Student: What chemical problem does a binder face on the polymerase beta nucleotidyltransferase domain-containing protein from Desulfosporosinus sp. I2?

Tutor: The site mixes tyrosine rings and greasy side chains with positively charged arginines and accessible backbone. A binder has to cover the nonpolar parts while giving the polar groups partners in place of water. Every structure and binding effect here is computed, not measured.

Student: The target sequence is: MLGQNNQISELEDIMVRNDLFKKFRLSKLGVFGSTARGEVSNDIDILIEDNVDYRSLSVFRAELNKLTNKRIDIVIARYANPIVLHRARKEIIYVTGH

The starting minibinder, our first lead, is: SEEEEEEEREKAIEAAADLAIEQAERIVDAAIKIGSEEAFEWAEKALKEESRELYDLLKEGVSAELIKEIRRRFKKVVDRFIRYRRSR

Backbone model:
């Protein structure tokens, strides 16, 4: 069980130290999938609930990929199938700048 | 320089288009996995919205070759959805 929430805490630290919430106008990141379950993974699955344009999100993904050395898989809530979204939200852990 | 600014803008638009096409792929994958008519109807609406997003990105003055390639990639996703839906 080591590593659960450590990955979430590391992600939160990266977001805060680099001021990424403000830079990209993000209020929160919805982390789901293997990272949220505390499993070691080369991917971070992130649900974006904020209304942010594709240009801003693509830059965010590239910067976070560089900072984490992991593939960043973005799901945009606005375009997600409701059933897929419901499943993701059951395991979701929100990362904020607070 | 003006040339460097144009290259950076084109790279930014390409990266944004990549992300939009990935969302389109997720839309189709989910519809196929769920397999209900309701899921197909949702996917159709979402793909129309993605098409508009891609149009808005591309109208910012990128090369004709990039426009053609991005449109080709998106068309492949849409064609995959249409073919699957018709086979049902």
């Amino acid at each position: 069980m080591l590593g659960q929430n450590n990955q979430i805490s590391e992600l939160e630290d990266i977001m805060v130290r680099n001021d990424l919430f403000k830079k990209f106008r993000l209020s929160k990141l919805g982390v789901f999938g293997s990272t949220a379950r505390g499993e070691v993974s080369n991917d971070i699955d992130i649900l974006i609930e904020d209304n942010v344009d594709y240009r801003s999100l693509s830059v965010f993904r590239a910067e976070l990929n560089k900072l984490t050395n992991k593939r960043i898989d973005i799901v945009i809530a606005r375009y997600a199938n409701p059933i897929v979204l419901h499943r993701a939200r059951k395991e979701i852990i929100y990362v904020t700048g607070h | 320089s003006e040339e460097e600014e144009e290259e950076e803008r084109e790279k930014a638009i390409e990266a944004a288009a990549d992300l939009a096409i990935e969302q389109a792929e997720r839309i189709v994958d989910a519809a196929i996995k769920i397999g209900s008519e309701e899921a197909f109807e949702w996917a159709e609406k979402a793909l129309k919205e993605e098409s508009r997003e891609l149009y808005d990105l591309l109208k910012e003055g990128v090369s004709a070759e990039l426009i053609k390639e991005i449109r080709r990639r998106f068309k492949k996703v849409v064609d995959r959805f249409i073919r699957y839906r018709r086979s049902r």

The first trial gives the binder Ile27→Phe, Ala30→Lys, Trp42→Tyr and Glu49→Asp. What happens?

Tutor: The set is predicted to impair binding severely. Trp42, on the second helix, lies against target Ala80, Asn81 and Pro82 and hydrogen-bonds to the Ala80 backbone, while Glu49 meets target Tyr79. Shrinking both may loosen that patch, but the variant has no reliable placement to inspect.

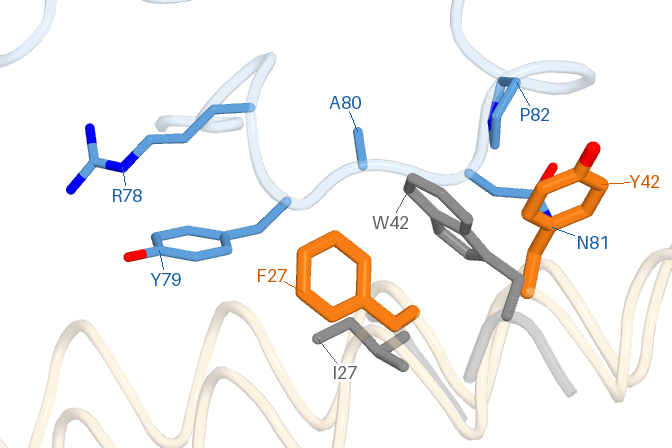
Trp42→Tyr and Ile27→Phe near target Tyr79 to Pro82, with old side chains gray, new ones orange and target residues blue. Here and below, any dashes link polar atoms that lie close in one sampled model; the description keeps to bonds found in a majority of the models.

Student: What about Ala16→Val, Gln23→Val, Arg26→Lys and Ile34→Leu?

Tutor: They are expected to hurt badly, and the model cannot settle the complex. On the first helix, Gln23 hydrogen-bonds to the backbone of target Ile74 and Ile76, and Arg26 to that of Ile74. Valine's side chain cannot make such bonds, though any of these substitutions could contribute.

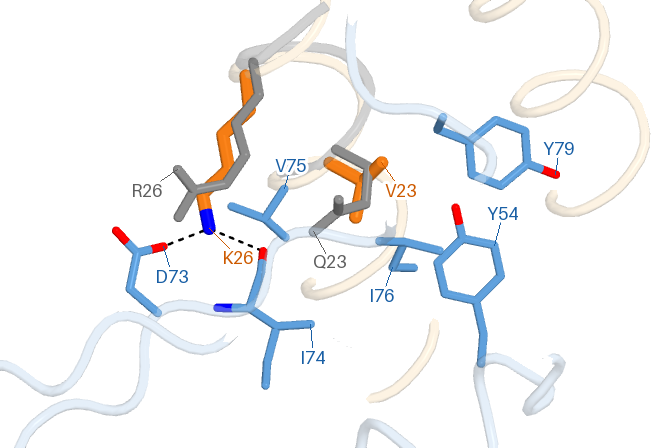
Gln23→Val and Arg26→Lys beside target Asp73 to Ile76.

Student: And Glu22→Arg, Gln23→Arg, Arg26→Leu and Glu50→Lys?

Tutor: Together they are predicted to impair binding greatly. Glu22 forms a salt bridge with target Arg61, and Glu50 hydrogen-bonds to target Tyr54. The new complex is uncertain, but added positive charge plausibly clashes with this arginine-rich surface.

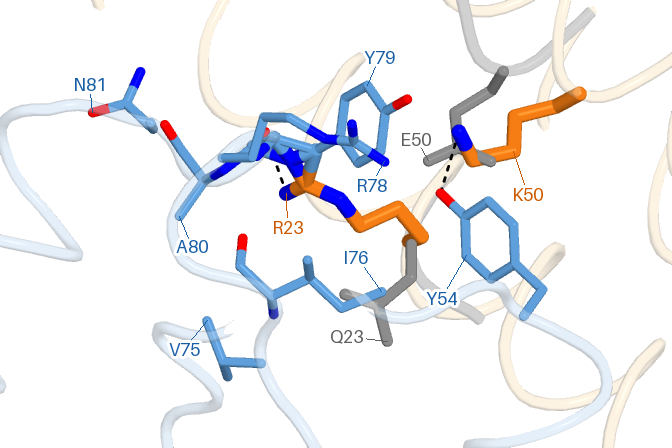
Gln23→Arg and Glu50→Lys with target Tyr54, Ile76, Arg78 and Tyr79.

Student: What does Ala20→Met do alone?

Tutor: Predicted binding is about unchanged. Methionine rests against target Tyr54, as alanine does, while binder Glu53 loses its packing with target Tyr79. There appears to be room for a longer side chain, but the lead stays the same.

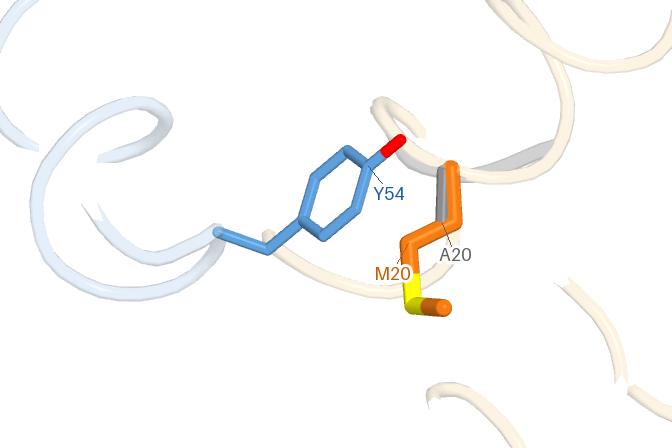
Ala20→Met beside target Tyr54.

Student: Next come Ala16→Ile, Ile27→Trp, Lys33→Arg and Trp42→Phe.

Tutor: Expect these to hurt considerably. Ala16 sits against target Tyr54 and Arg55, where isoleucine may crowd, and phenylalanine lacks tryptophan's hydrogen-bond donor. Without a trustworthy complex, both explanations are guesses.

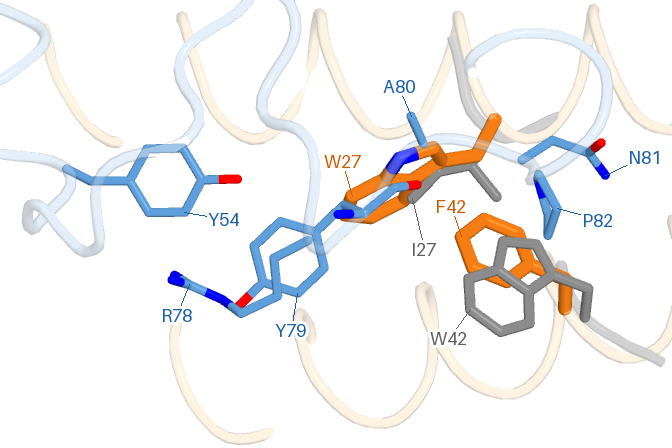
Trp42→Phe and Ile27→Trp, overlaid on the lead's pose, near target Tyr79 to Pro82.

Student: How does Leu19→Met fare?

Tutor: It is predicted to impair binding sharply. Both side chains nestle among target Tyr54, Leu57, Ser58, Arg61 and Ile74. Farther off, binder Trp42 gains contact with target Tyr79 but loses its backbone hydrogen bond. These changes hardly explain so large an effect; perhaps branched leucine fills the hollow better than flexible methionine.

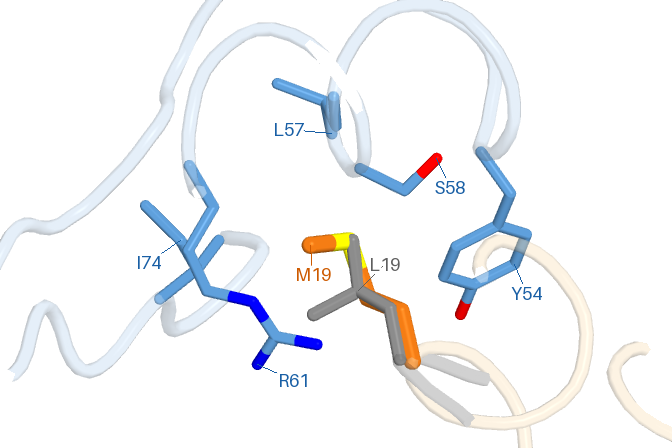
Leu19→Met among target Tyr54, Leu57, Ser58, Arg61 and Ile74.

Student: What of Ala16→Val, Asp18→Glu, Gln23→Arg and Ile27→Met?

Tutor: This trial is expected to hurt greatly, with no dependable binding mode. Asp18 and Ile27 have little contact to lose, so suspicion falls on the enlarged Ala16 or the replaced Gln23. Arginine donates hydrogen bonds but cannot also accept them as glutamine does.

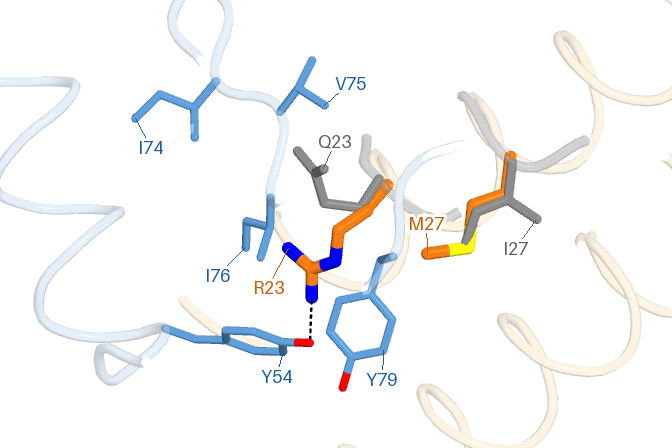
Gln23→Arg and Ile27→Met with target Tyr54, Ile74, Ile76 and Tyr79.

Student: And Arg26→Phe by itself?

Tutor: It is expected to make little difference. The hydrogen bond to target Ile74 goes, but the ring keeps contact with target Val75 and reaches Ala80 and Val84. Binder Glu53 again loses packing with target Tyr79. New nonpolar contact may offset the losses, and Arg26 stays.

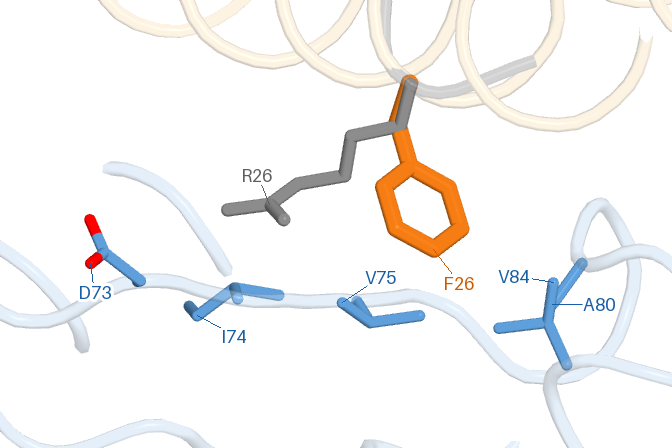
Arg26→Phe near target Ile74, Val75, Ala80 and Val84.

Student: Suppose we take Ile13→Leu, Ala16→Gly, Gln23→Asn and Lys33→Ala.

Tutor: That is predicted to impair binding heavily, leaving the binder's position unclear. Asparagine keeps the amide but may be too short to reach the target backbone. Glycine gives up alanine's contact surface and tends to destabilize helices.

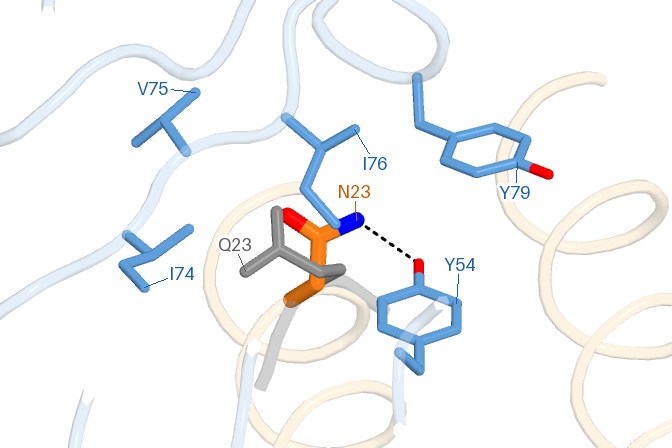
Gln23→Asn beside target Tyr54 and Ile74 to Ile76.

Student: What does Ala20→Leu bring?

Tutor: It is predicted to improve binding, and becomes the current lead. Leucine leans on target Tyr54, and binder Glu53 loses packing with target Tyr79, just as with methionine. The contacts therefore don't explain the difference, though leucine's branched shape may cover the ring better.

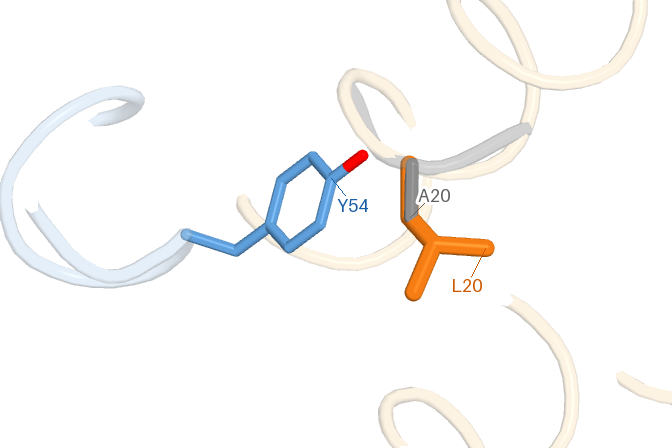
Ala20→Leu beside target Tyr54.

Student: From there, what about Leu20→Gln, Glu22→His, Ile34→Lys and Glu60→Arg?

Tutor: They are expected to hurt severely, and no credible complex emerges. They remove the acids paired with target Arg61 and Arg55, and put polar side chains where the lead meets target Tyr54 and Ile83. Any of these could matter.

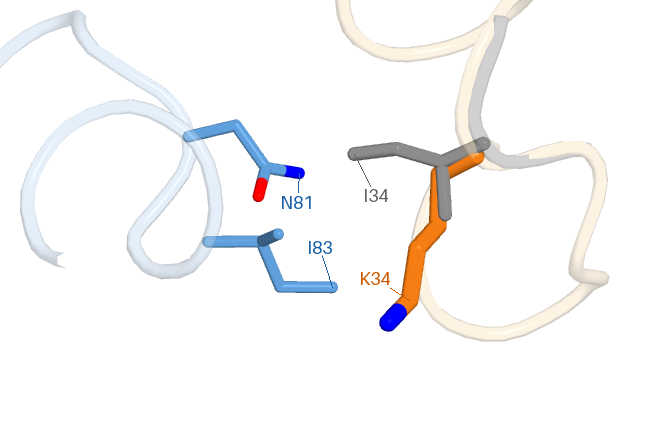
Ile34→Lys, overlaid on the lead's pose, near target Asn81 and Ile83.

Student: And Arg9→Glu, Leu20→Val, Ala46→Met and Glu50→Gln?

Tutor: This combination is expected to help, and all of it carries forward as the current lead. Arg9 only grazes target Arg55, whereas Glu9 forms a salt bridge with it. Met46 settles against target Tyr79, which alanine scarcely reaches. Val20 still contacts target Tyr54, and Gln50 keeps the hydrogen bond to it, though with less packing. Binder Leu19 loses contact with target Arg61, binder Ile27 with target Tyr79, and binder Glu53 its salt bridge to target Arg78. The new charge pair and tyrosine coverage may outweigh those losses, but no substitution earns the credit alone.

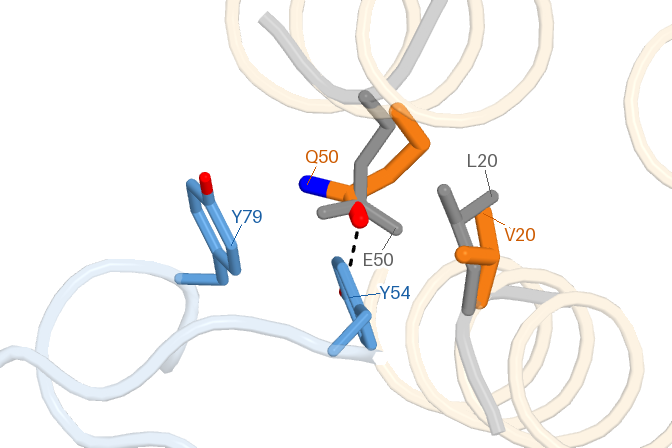
Glu50→Gln and Leu20→Val with target Tyr54 and Tyr79.

Student: How about Val20→Phe, Ile34→Val, Met46→Arg and Gln50→Glu?

Tutor: They are predicted to impair binding strongly. Each position keeps its partners among target Tyr54, Tyr79 and Ile83, and binder Leu19 regains target Arg61, so the contacts offer no explanation. Phenylalanine may be too bulky, or Arg46 unwelcome near target Arg78.

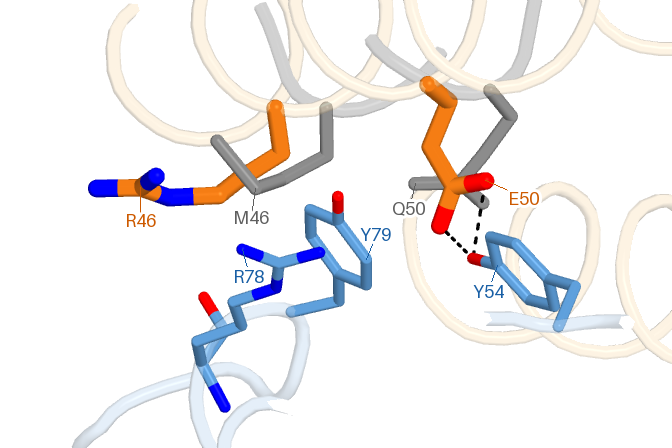
Gln50→Glu and Met46→Arg with target Tyr54, Arg78 and Tyr79.

Student: What follows from Leu19→Phe, Val20→Thr, Gln23→Arg and Arg26→Ala?

Tutor: They are expected to hurt badly, and the complex cannot be modelled with confidence. Phenylalanine may overfill the space by target Tyr54, Leu57 and Ile74, while both side chains that hydrogen-bond to the target strand are replaced.

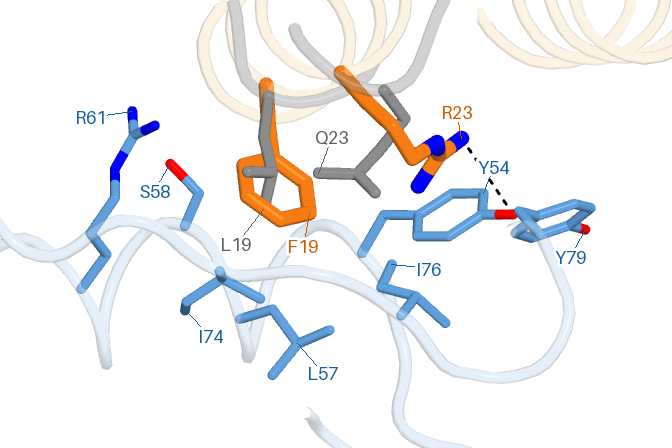
Leu19→Phe and Gln23→Arg with target Tyr54, Leu57, Ile74 and Ile76.

Student: What about Lys33→Gly alone?

Tutor: Predicted binding stays about level, so Lys33 remains. It lies near the like-charged target Arg87, and glycine makes no lasting contact. Either the repulsion is mild, or glycine's cost to the helix cancels the relief.

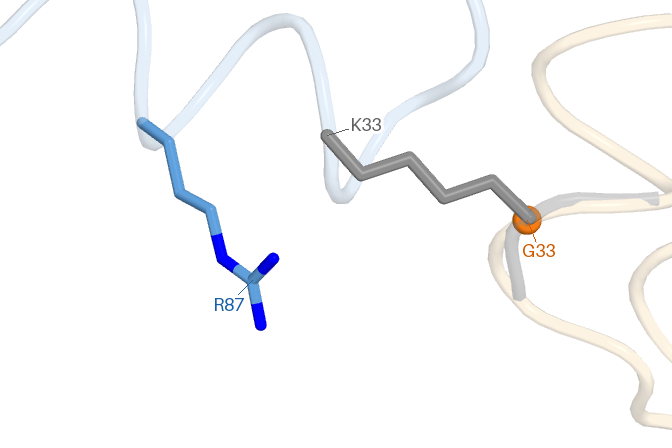
Lys33→Gly near target Arg87.

Student: And Ala15→Tyr, Asp18→Gln, Ile34→Asn and Trp42→Thr?

Tutor: These are predicted to impair binding greatly. Thr42 loses tryptophan's hold on target Ala80, Asn81 and Pro82, and Asn34 only brushes target Ile83. Positions 15 and 18 stay marginal. Binder Ala30 and Met46 pick up target Asn81 and Ala80 respectively, but probably cannot replace the lost nonpolar surface.

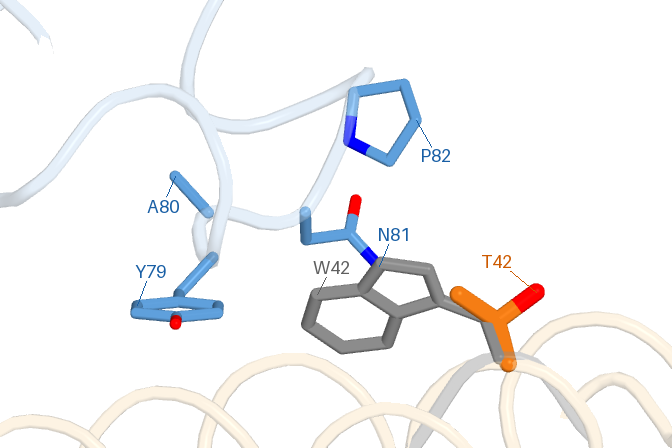
Trp42→Thr near target Tyr79 to Pro82.

Student: Which design comes out best overall?

Tutor: The one that differs from the start by Arg9→Glu, Ala20→Val, Ala46→Met and Glu50→Gln. It is predicted to improve binding greatly over the start, with a confidently modelled interface.

Its sequence is: SEEEEEEEEEKAIEAAADLVIEQAERIVDAAIKIGSEEAFEWAEKMLKEQSRELYDLLKEGVSAELIKEIRRRFKKVVDRFIRYRRSR

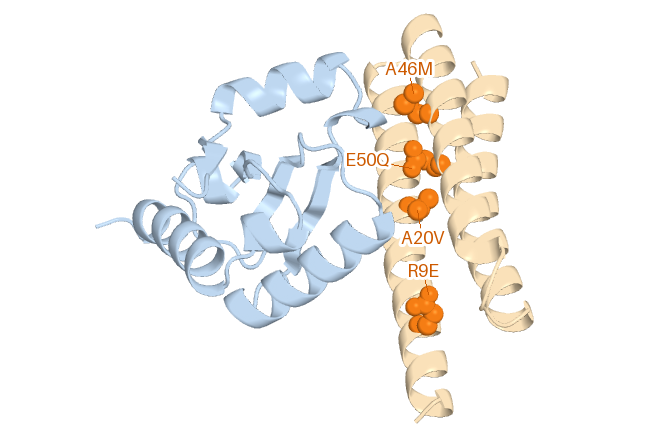
The final complex, with the target pale blue, the binder pale orange and side chains that differ from the start as orange spheres.

Student: So what does this target want from a binder?

Tutor: The predictions favor nonpolar coverage around target Tyr54, from binder Leu19, a small Ala16 and a branched leucine or valine at position 20. They favor Gln23 bonding to the target strand's backbone, with either arginine or phenylalanine at position 26. Binder Met46, Glu49, Gln50 and Glu53 surround target Tyr79, while Trp42 and Ile34 cover target Ala80 to Ile83. Acids at binder positions 9 and 22 pair with target Arg55 and Arg61.

The clearest thing to avoid is methionine at position 19. The predictions also discourage replacing Gln23 or Trp42, making Ile34 polar, and adding positive charge opposite the target's arginines, though those lessons come from grouped substitutions and are less certain.